The target is the N terminus of a type I restriction enzyme R protein (HSDR_N) from Thermoflavifilum.

Target sequence: MFSLQFPEFHFRIMNRGQQRYIFDRIRKRYVALTPEEWVRQHVLHYLIDVAGYPSGLMAVEKRIPGHSQSRRADIVVYDPDLQPWMVVECKAPDVPLQEDTLMQIAGYNFPLQARYLFITNGHTCWLCDGHAHPPALLNQLPPWPGSQAST

Starting minibinder sequence: MTKQEKKQAAIAKALLEFAYASRKYYKLVQKAKSKKSAEEIIKLWKETLEEIKEEYKKEIKEIE

The two are predicted to dock like this:
């Protein structure tokens, strides 16, 4: 368990009628600004701008094969071989992580088999290396595998 | 342990158990000799998830 220190990101926010929208850099469109979307956009910007994960190898709100249309992974990060590498589940701030959150990421990841499972509400982060033997929790984001320097 | 520390330990346990079960059952699905066998393994995986969820719920309820 750990926390992220969010820098002050610059978000593109617009109003349409009584509804606020926020620009999503991956989906390349404005989406409704909800408390959960606010967390998702902060996490997304952190992964790209701070952790250096490649935006071109991310998907947001990805449909999960073999599941109902209501199930989507919040963020999927791919490795250089285009395989799922990290699955991220975002929740609204100040909402404690619940059993439904744990079930959601388990269900999303079964067909994807991403190595890392990352859950956050913007304040508390849980990161699991699910391919370790045995699985283990991490205290910081791993480097993206394509950014590894040759040694 | 504080209530918060107990909740964190319950989350950690459940997350690790979900990760272990996912890898175990996925490997079994890959080795399945038939579509029917793969579907039975997926059913067992889902039952395992429900067991982990129920144990987590019990642990949280007892903390609160």
């Amino acid at each position: 368990m750990f926390s992220l220190q969010f820098p002050e990101f610059h978000f593109r926010i617009m109003n349409r009628g009584q509804q606020r929208y926020i620009f999503d850099r991956i989906r390349k469109r404005y989406v409704a600004l909800t408390p959960e979307e606010w967390v998702r956009q902060h996490v997304l910007h952190y992964l790209i701008d701070v952790a250096g994960y490649p935006s071109g190898l991310m998907a947001v709100e990805k449909r999960i094969p073999g599941h109902s249309q209501s199930r989507r992974a919040d963020i999927v990060v791919y490795d250089p071989d285009l395989q799922p590498w990290m699955v991220v589940e975002c929740k609204a701030p100040d909402v404690p992580l619940q059993e439904d959150t744990l079930m959601q990421i388990a269900g999303y990841n079964f067909p994807l088999q991403a190595r890392y499972l990352f859950i956050t509400n913007g304040h508390t982060c849980w990161l699991c290396d699910g391919h370790a033997h045995p699985p283990a929790l991490l205290n910081q984001l791993p480097p993206w595998p394509g950014s590894q320097a040759s040694t | 342990m504080t209530k918060q520390e107990k909740k964190q330990a319950a989350i950690a346990k459940a997350l690790l158990e979900f990760a272990y079960a996912s890898r175990k059952y996925y490997k079994l699905v890959q080795k399945a000799k038939s579509k029917k066998s793969a579907e039975e393994i997926i059913k067992l995986w889902k039952e395992t998830l429900e067991e982990i969820k129920e144990e987590y719920k019990k642990e949280i309820k007892e903390i609160e």

Every structure here, and every gain, loss or tie in binding, is a computational estimate rather than a measurement.

Our first mutant combines I11->V and Y26->Q, both in the binder's first helix. Against the starting design, our current lead, it likely loses on binding. V11 keeps isoleucine's contact with the target's W126 and adds L97. Q26 still meets the target's F110 and Q113, but without an aromatic ring, which may cost it some packing. The binder's R23 also shifts its hydrogen bond from Q113 to the G130 backbone.

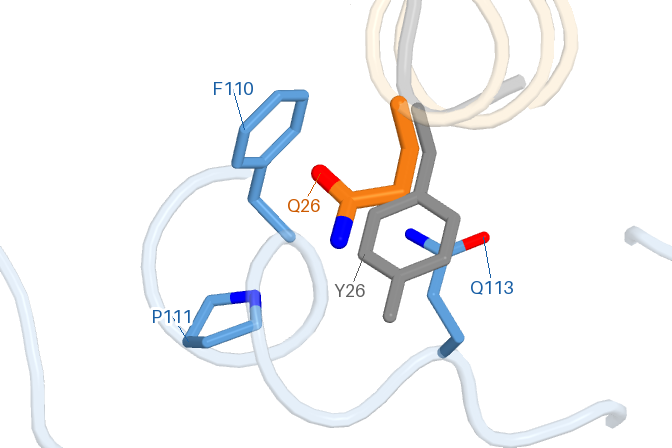
Y26->Q beside the target's F110, P111 and Q113, with the old side chain in gray, the new one in orange and target residues in blue. These views use one predicted model apiece and draw its polar contacts as dashes; the text goes by what most predictions agree on, which may be fewer bonds.

With L16->I and K57->F, the binder's predicted hold loosens sharply. L16, in the first helix, lies across the target's P135, A136 and L137; isoleucine branches closer to the backbone and misses A136. In the second helix, K57 rests against the target's E99, which phenylalanine only grazes. Shape could matter at one site and the lost positive charge at the other.

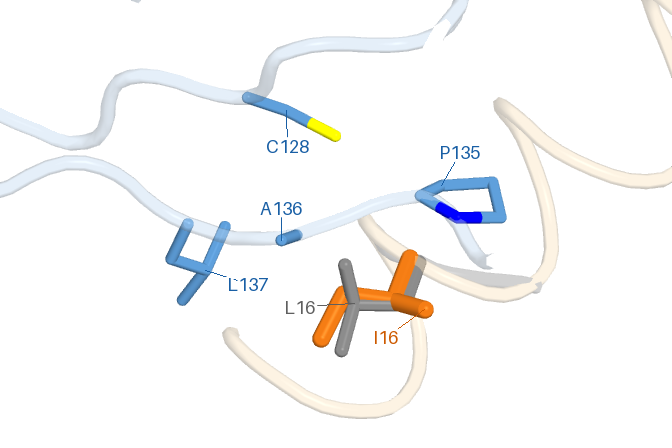
L16->I beside the target's P135, A136 and L137.

Under F18->Y and R23->H, computed affinity goes down. Y18 keeps the first helix in touch with the target's L102, M103 and A106, and adds a hydrogen bond to E99. H23 stays against the target's H131 but lacks arginine's hydrogen bond to Q113, perhaps because it is too short. A new hydrogen bond evidently does not guarantee a net gain.

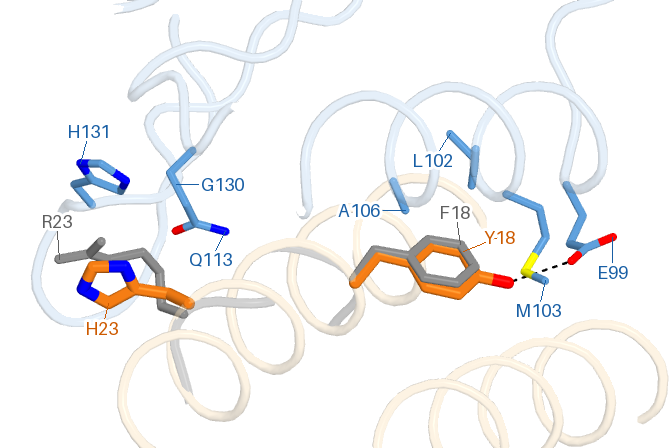
F18->Y and R23->H near the target's E99, L102, M103, A106, Q113 and H131.

We set the mutant with R23->F and V29->A against the current lead, and its predicted binding is far inferior. Phenylalanine cannot donate arginine's hydrogen bond and only brushes the target's G130 and H133. Further along the first helix, alanine gives up valine's faint contact with the target's F110. The binder's I42 reaches F110, but its S22 also loses a hydrogen bond to Q113, leaving that target residue short of polar partners.

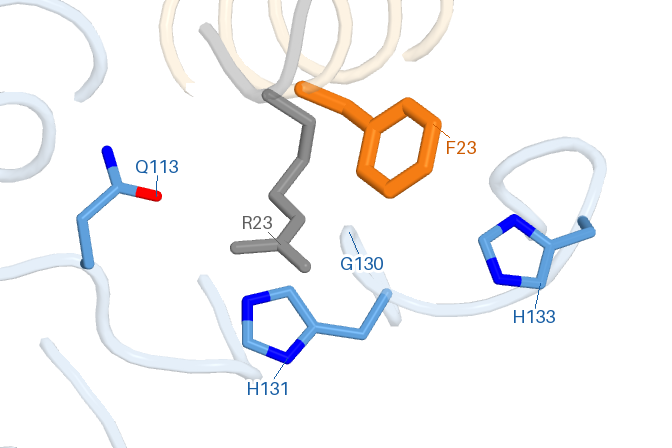
R23->F near the target's Q113, G130, H131 and H133.

Once we make Y20->N and L49->F, the binder is expected to bind much more loosely. N20 still touches the target's P135, while F49, in the second helix, keeps M103 and adds A106. The binder's R23 loses its bond to Q113, which may contribute, but the contacts at the changed positions do not explain so large a drop.

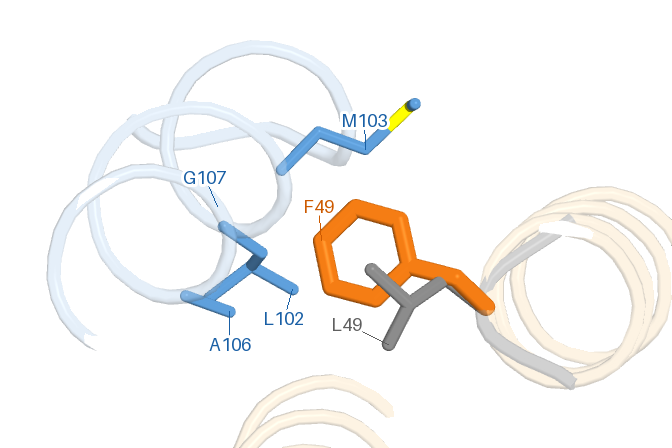
L49->F beside the target's M103 and A106.

Next we evaluate L16->F with A19->L. This mutant is predicted to bind far more weakly than the current lead. F16 retains only the target's P135, and L19 leaves P135 for L117 and G130. Contacts shift along the first helix: the binder's A12 trades W126 for L137, L15 loses L137, and Y20 loses P135. The added bulk seems to disturb how the helix sits.

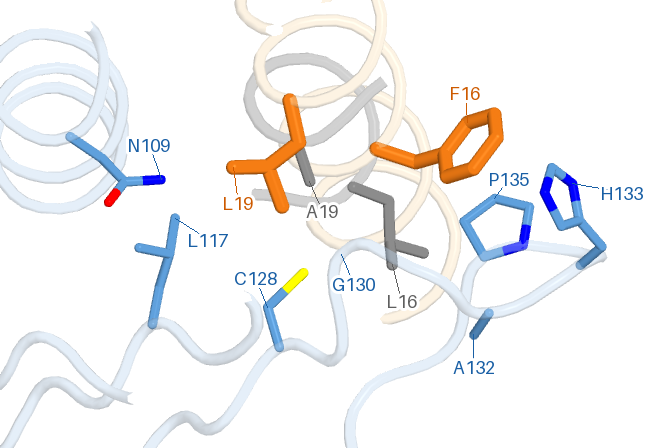
L16->F and A19->L near the target's L117, G130 and P135.

Against the current lead, L15->D with L16->V likely loses by a wide margin. The model cannot place this mutant reliably on the target. L15 normally rests on the target's C128 and L137, a nonpolar surface where burying a charge should be costly, and valine has less reach than leucine toward P135, A136 and L137.

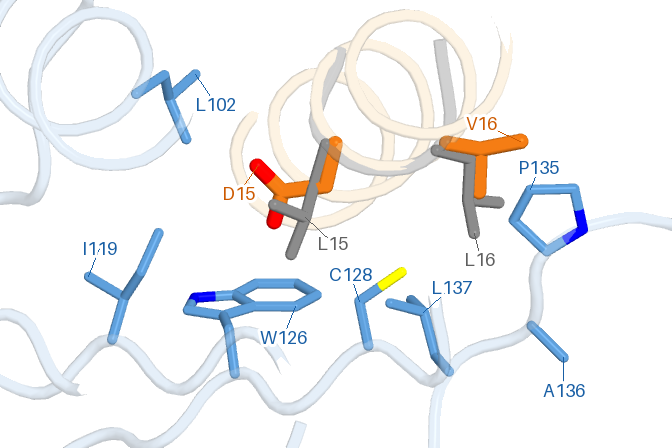
L15->D and L16->V, laid onto the earlier design's pose, near the target's C128, P135, A136 and L137.

With A14->L and Y25->Q, the predicted hold tightens. A14, in the first helix, scarcely reaches the target's L102, whereas leucine settles against both L102 and E99. Q25 keeps tyrosine's contact with F110. Elsewhere, the binder's L15 gains I119 and V29 engages F110, while S22 loses its bond to Q113 and K57 leaves E99. Filling the space beside L102 is a plausible benefit, though we cannot separate the two changes. Both carry forward into the current lead.

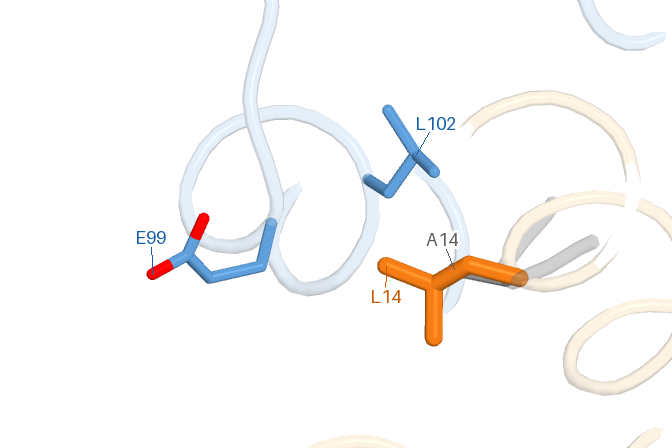
A14->L beside the target's E99 and L102.

Under L14->N and L15->R, computed affinity falls steeply, and no dependable bound arrangement emerges. In the current lead, these leucines together cover the target's E99, L102, I119, C128 and L137. An amide and a charged group presumably give up favorable hydration without suiting this mostly greasy patch.

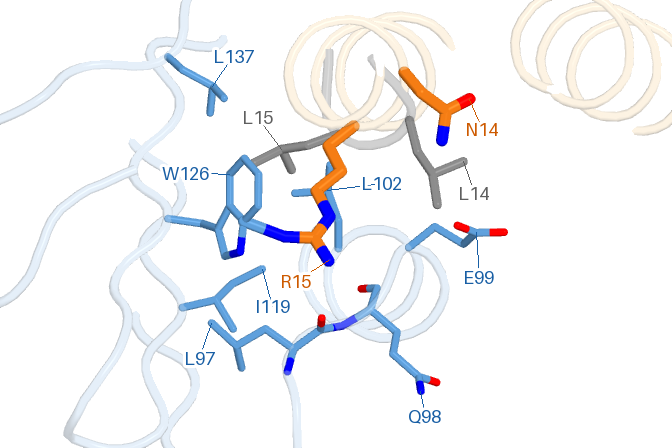
L14->N and L15->R near the target's E99, L102, I119 and L137.

Set against the current lead, the mutant with L14->F and Y26->G shows far inferior predicted binding. Its position on the target is uncertain too, so we can reason only from the old contacts. A rigid ring may not fit where leucine meets the target's E99 and L102. Glycine removes the side chain facing F110 and Q113, and tends to destabilize helices.

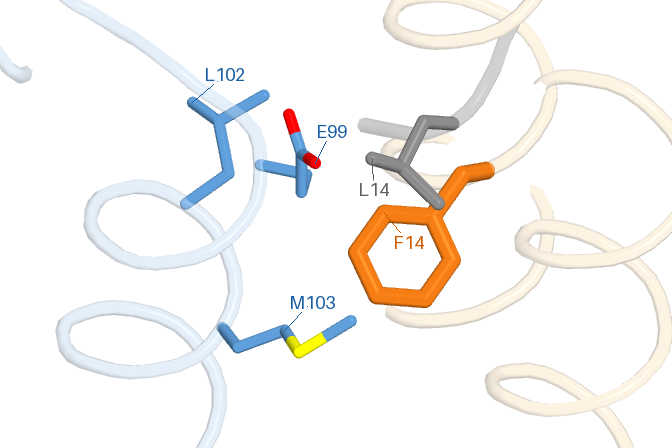
L14->F near the target's E99, L102 and M103.

Once F18->M and L49->V are in place, the binder is modelled as binding much more loosely. M18 keeps the target's M103 and A106 but loses L102, and V49 still touches M103. The binder's V29 leaves F110 and W45 leaves G107, although S22 regains its bond to Q113. Trimming both helices where they share M103 may loosen the surrounding packing.

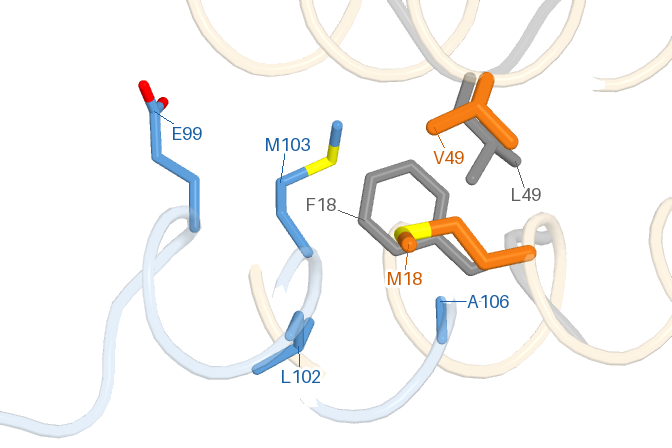
F18->M and L49->V near the target's L102, M103 and A106.

Now we evaluate L14->M with L16->W, which is expected to bind far more weakly than the current lead. M14 preserves leucine's contacts with the target's E99 and L102. W16 abandons A136 and L137, lying instead along the loop from G130 to P135 and hydrogen bonding to the A132 backbone. The binder's L15 loses I119 and L137, and A12 slides off W126. As with phenylalanine at 16, a large ring accompanies a shifted helix.

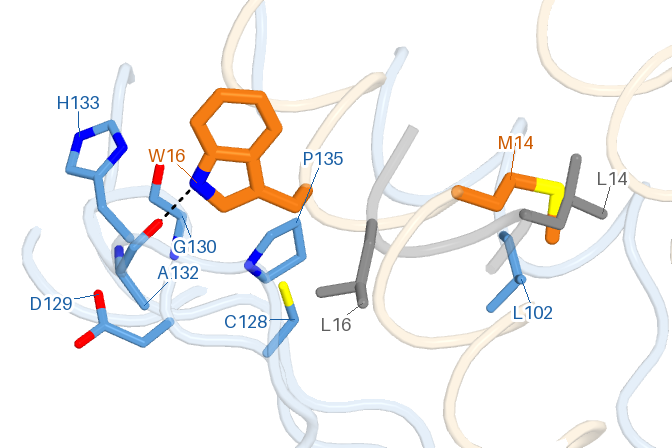
L16->W and L14->M near the target's L102, G130, A132, H133 and P135.

Against the current lead, Q25->F with Y26->L likely loses heavily. Both new side chains still touch the target's F110, and L26 keeps Q113. The binder's R23 exchanges its bond to Q113 for bonds to the G130 and A132 backbone, and K53 gains a salt bridge to D100. The contacts give no clear account of the loss, though leucine may be a poor substitute for the flat ring at 26.

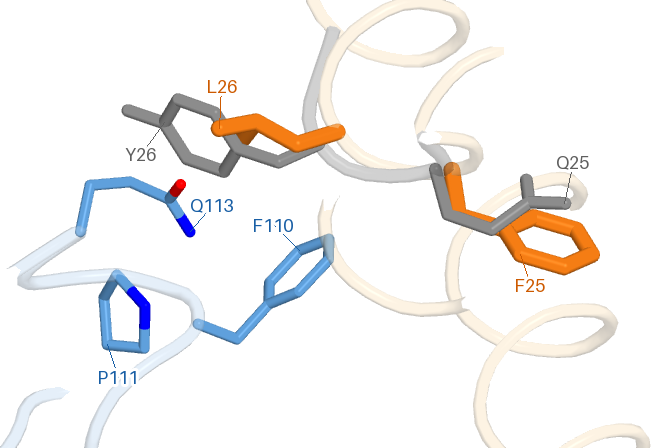
Q25->F and Y26->L beside the target's F110, P111 and Q113.

With R23->Q and Y26->N, the predicted hold loosens greatly. Q23 leaves the target's Q113 and H131, bonds to the G130 and A132 backbone, and touches H133 and P135. N26 stays beside F110 and forms its own hydrogen bond to Q113. The binder's F18 loses A106, and W45 moves from G107 to A106. These new polar links apparently cannot replace what the long arginine and the aromatic ring provide.

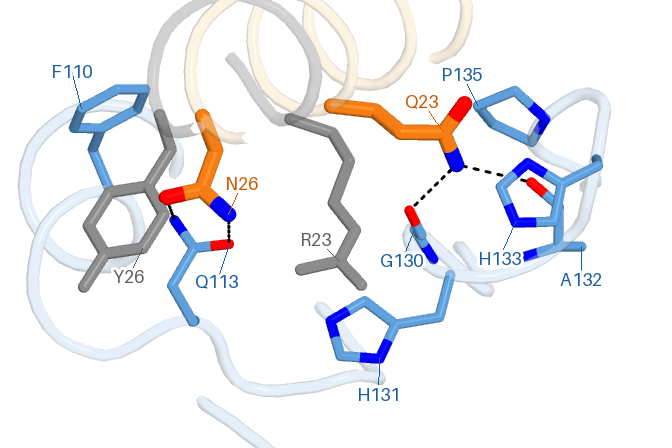
R23->Q and Y26->N near the target's F110, Q113, G130, A132, H133 and P135.

Under I11->A and K53->Y, computed affinity drops a long way. A11 keeps the target's W126 but loses L102, and the binder's L15 slips off L137. In the second helix, Y53 touches E99 and M103 just as lysine does, but brings no positive charge to that acidic neighborhood. Thinner packing and lost charge could both contribute.

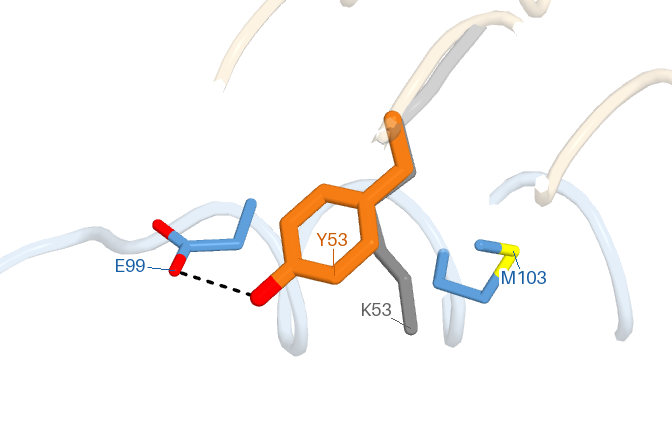
K53->Y beside the target's E99 and M103.

We set the mutant with Q8->N and I11->F against the current lead, and its predicted binding is superior. Early in the first helix, N8 keeps the target's M1 and picks up W126. F11 extends isoleucine's contacts with L102 and W126 to L97, Q98 and I119. Meanwhile, the binder's L15 loses I119, F18 loses A106, and W45 shifts from G107 to A106. A ring that fills this largely hydrophobic pocket would fit the losses seen with valine and alanine at 11, although each came with a partner change. Both changes join the current lead.

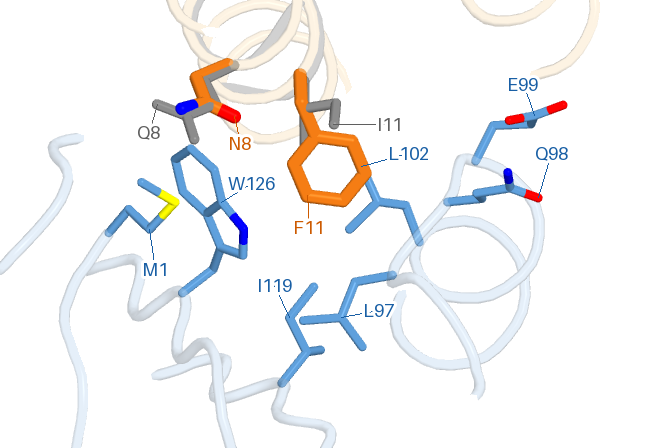
I11->F and Q8->N near the target's M1, L97, Q98, L102, I119 and W126.

Once we make F18->V and Y26->W, the binder is predicted to bind about as before. V18 keeps the target's L102 but loses M103, while W26 preserves tyrosine's contacts with F110 and Q113. The binder's L15 gains W126 and F11 loses L102. Both changes may be tolerated, or a gain may cancel a loss, and the current lead stays.

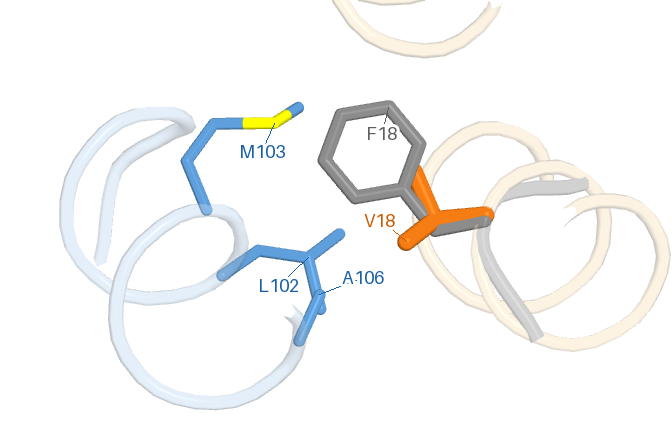
F18->V near the target's L102, M103 and A106.

The best design overall therefore carries Q8->N, I11->F, A14->L and Y25->Q. It is predicted to bind far better than the starting design, with a confidently modelled interface.

Final sequence: MTKQEKKNAAFAKLLLEFAYASRKQYKLVQKAKSKKSAEEIIKLWKETLEEIKEEYKKEIKEIE

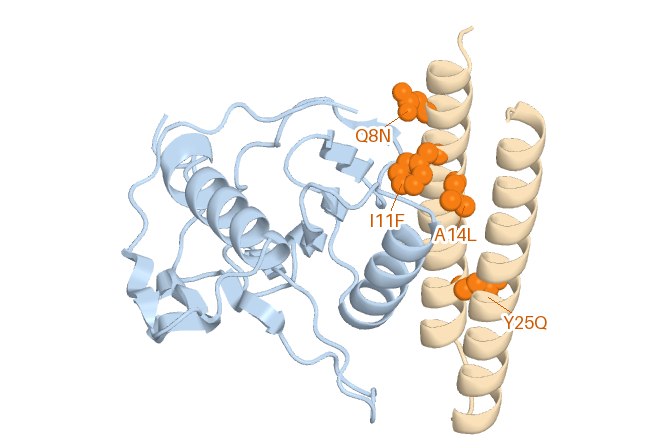
The whole final complex, with the target in pale blue, the binder in pale orange and the side chains that differ from the start as orange spheres.

So what does this target want? With every change tested in a pair, the lessons are inferences, but the predictions favor well-fitted hydrophobic side chains along the binder's first helix. That means phenylalanine at 11 among the target's L97, L102, I119 and W126, and leucines at 14 against E99 and L102, at 15 against C128 and L137, and at 16 across P135 to L137. Position 18 faces L102 and M103 and appears to suit phenylalanine, with valine a possible alternative.

Further along, the predictions favor the binder's R23 reaching the target's Q113, and an aromatic ring at 26 against F110 and Q113. Glutamine serves at 25, as does asparagine at 8. In the second helix, the best design keeps W45 against the target's A106 and F110, L49 against M103, and K53 and Y56 beside E99.

The predictions argue against polar or charged groups at 14 and 15, bulky or beta-branched replacements at 16, shrinking 11, replacing R23, and losing the ring at 26. Extra hydrogen bonds are no reliable guide here, since several mutants gain them and still lose predicted affinity.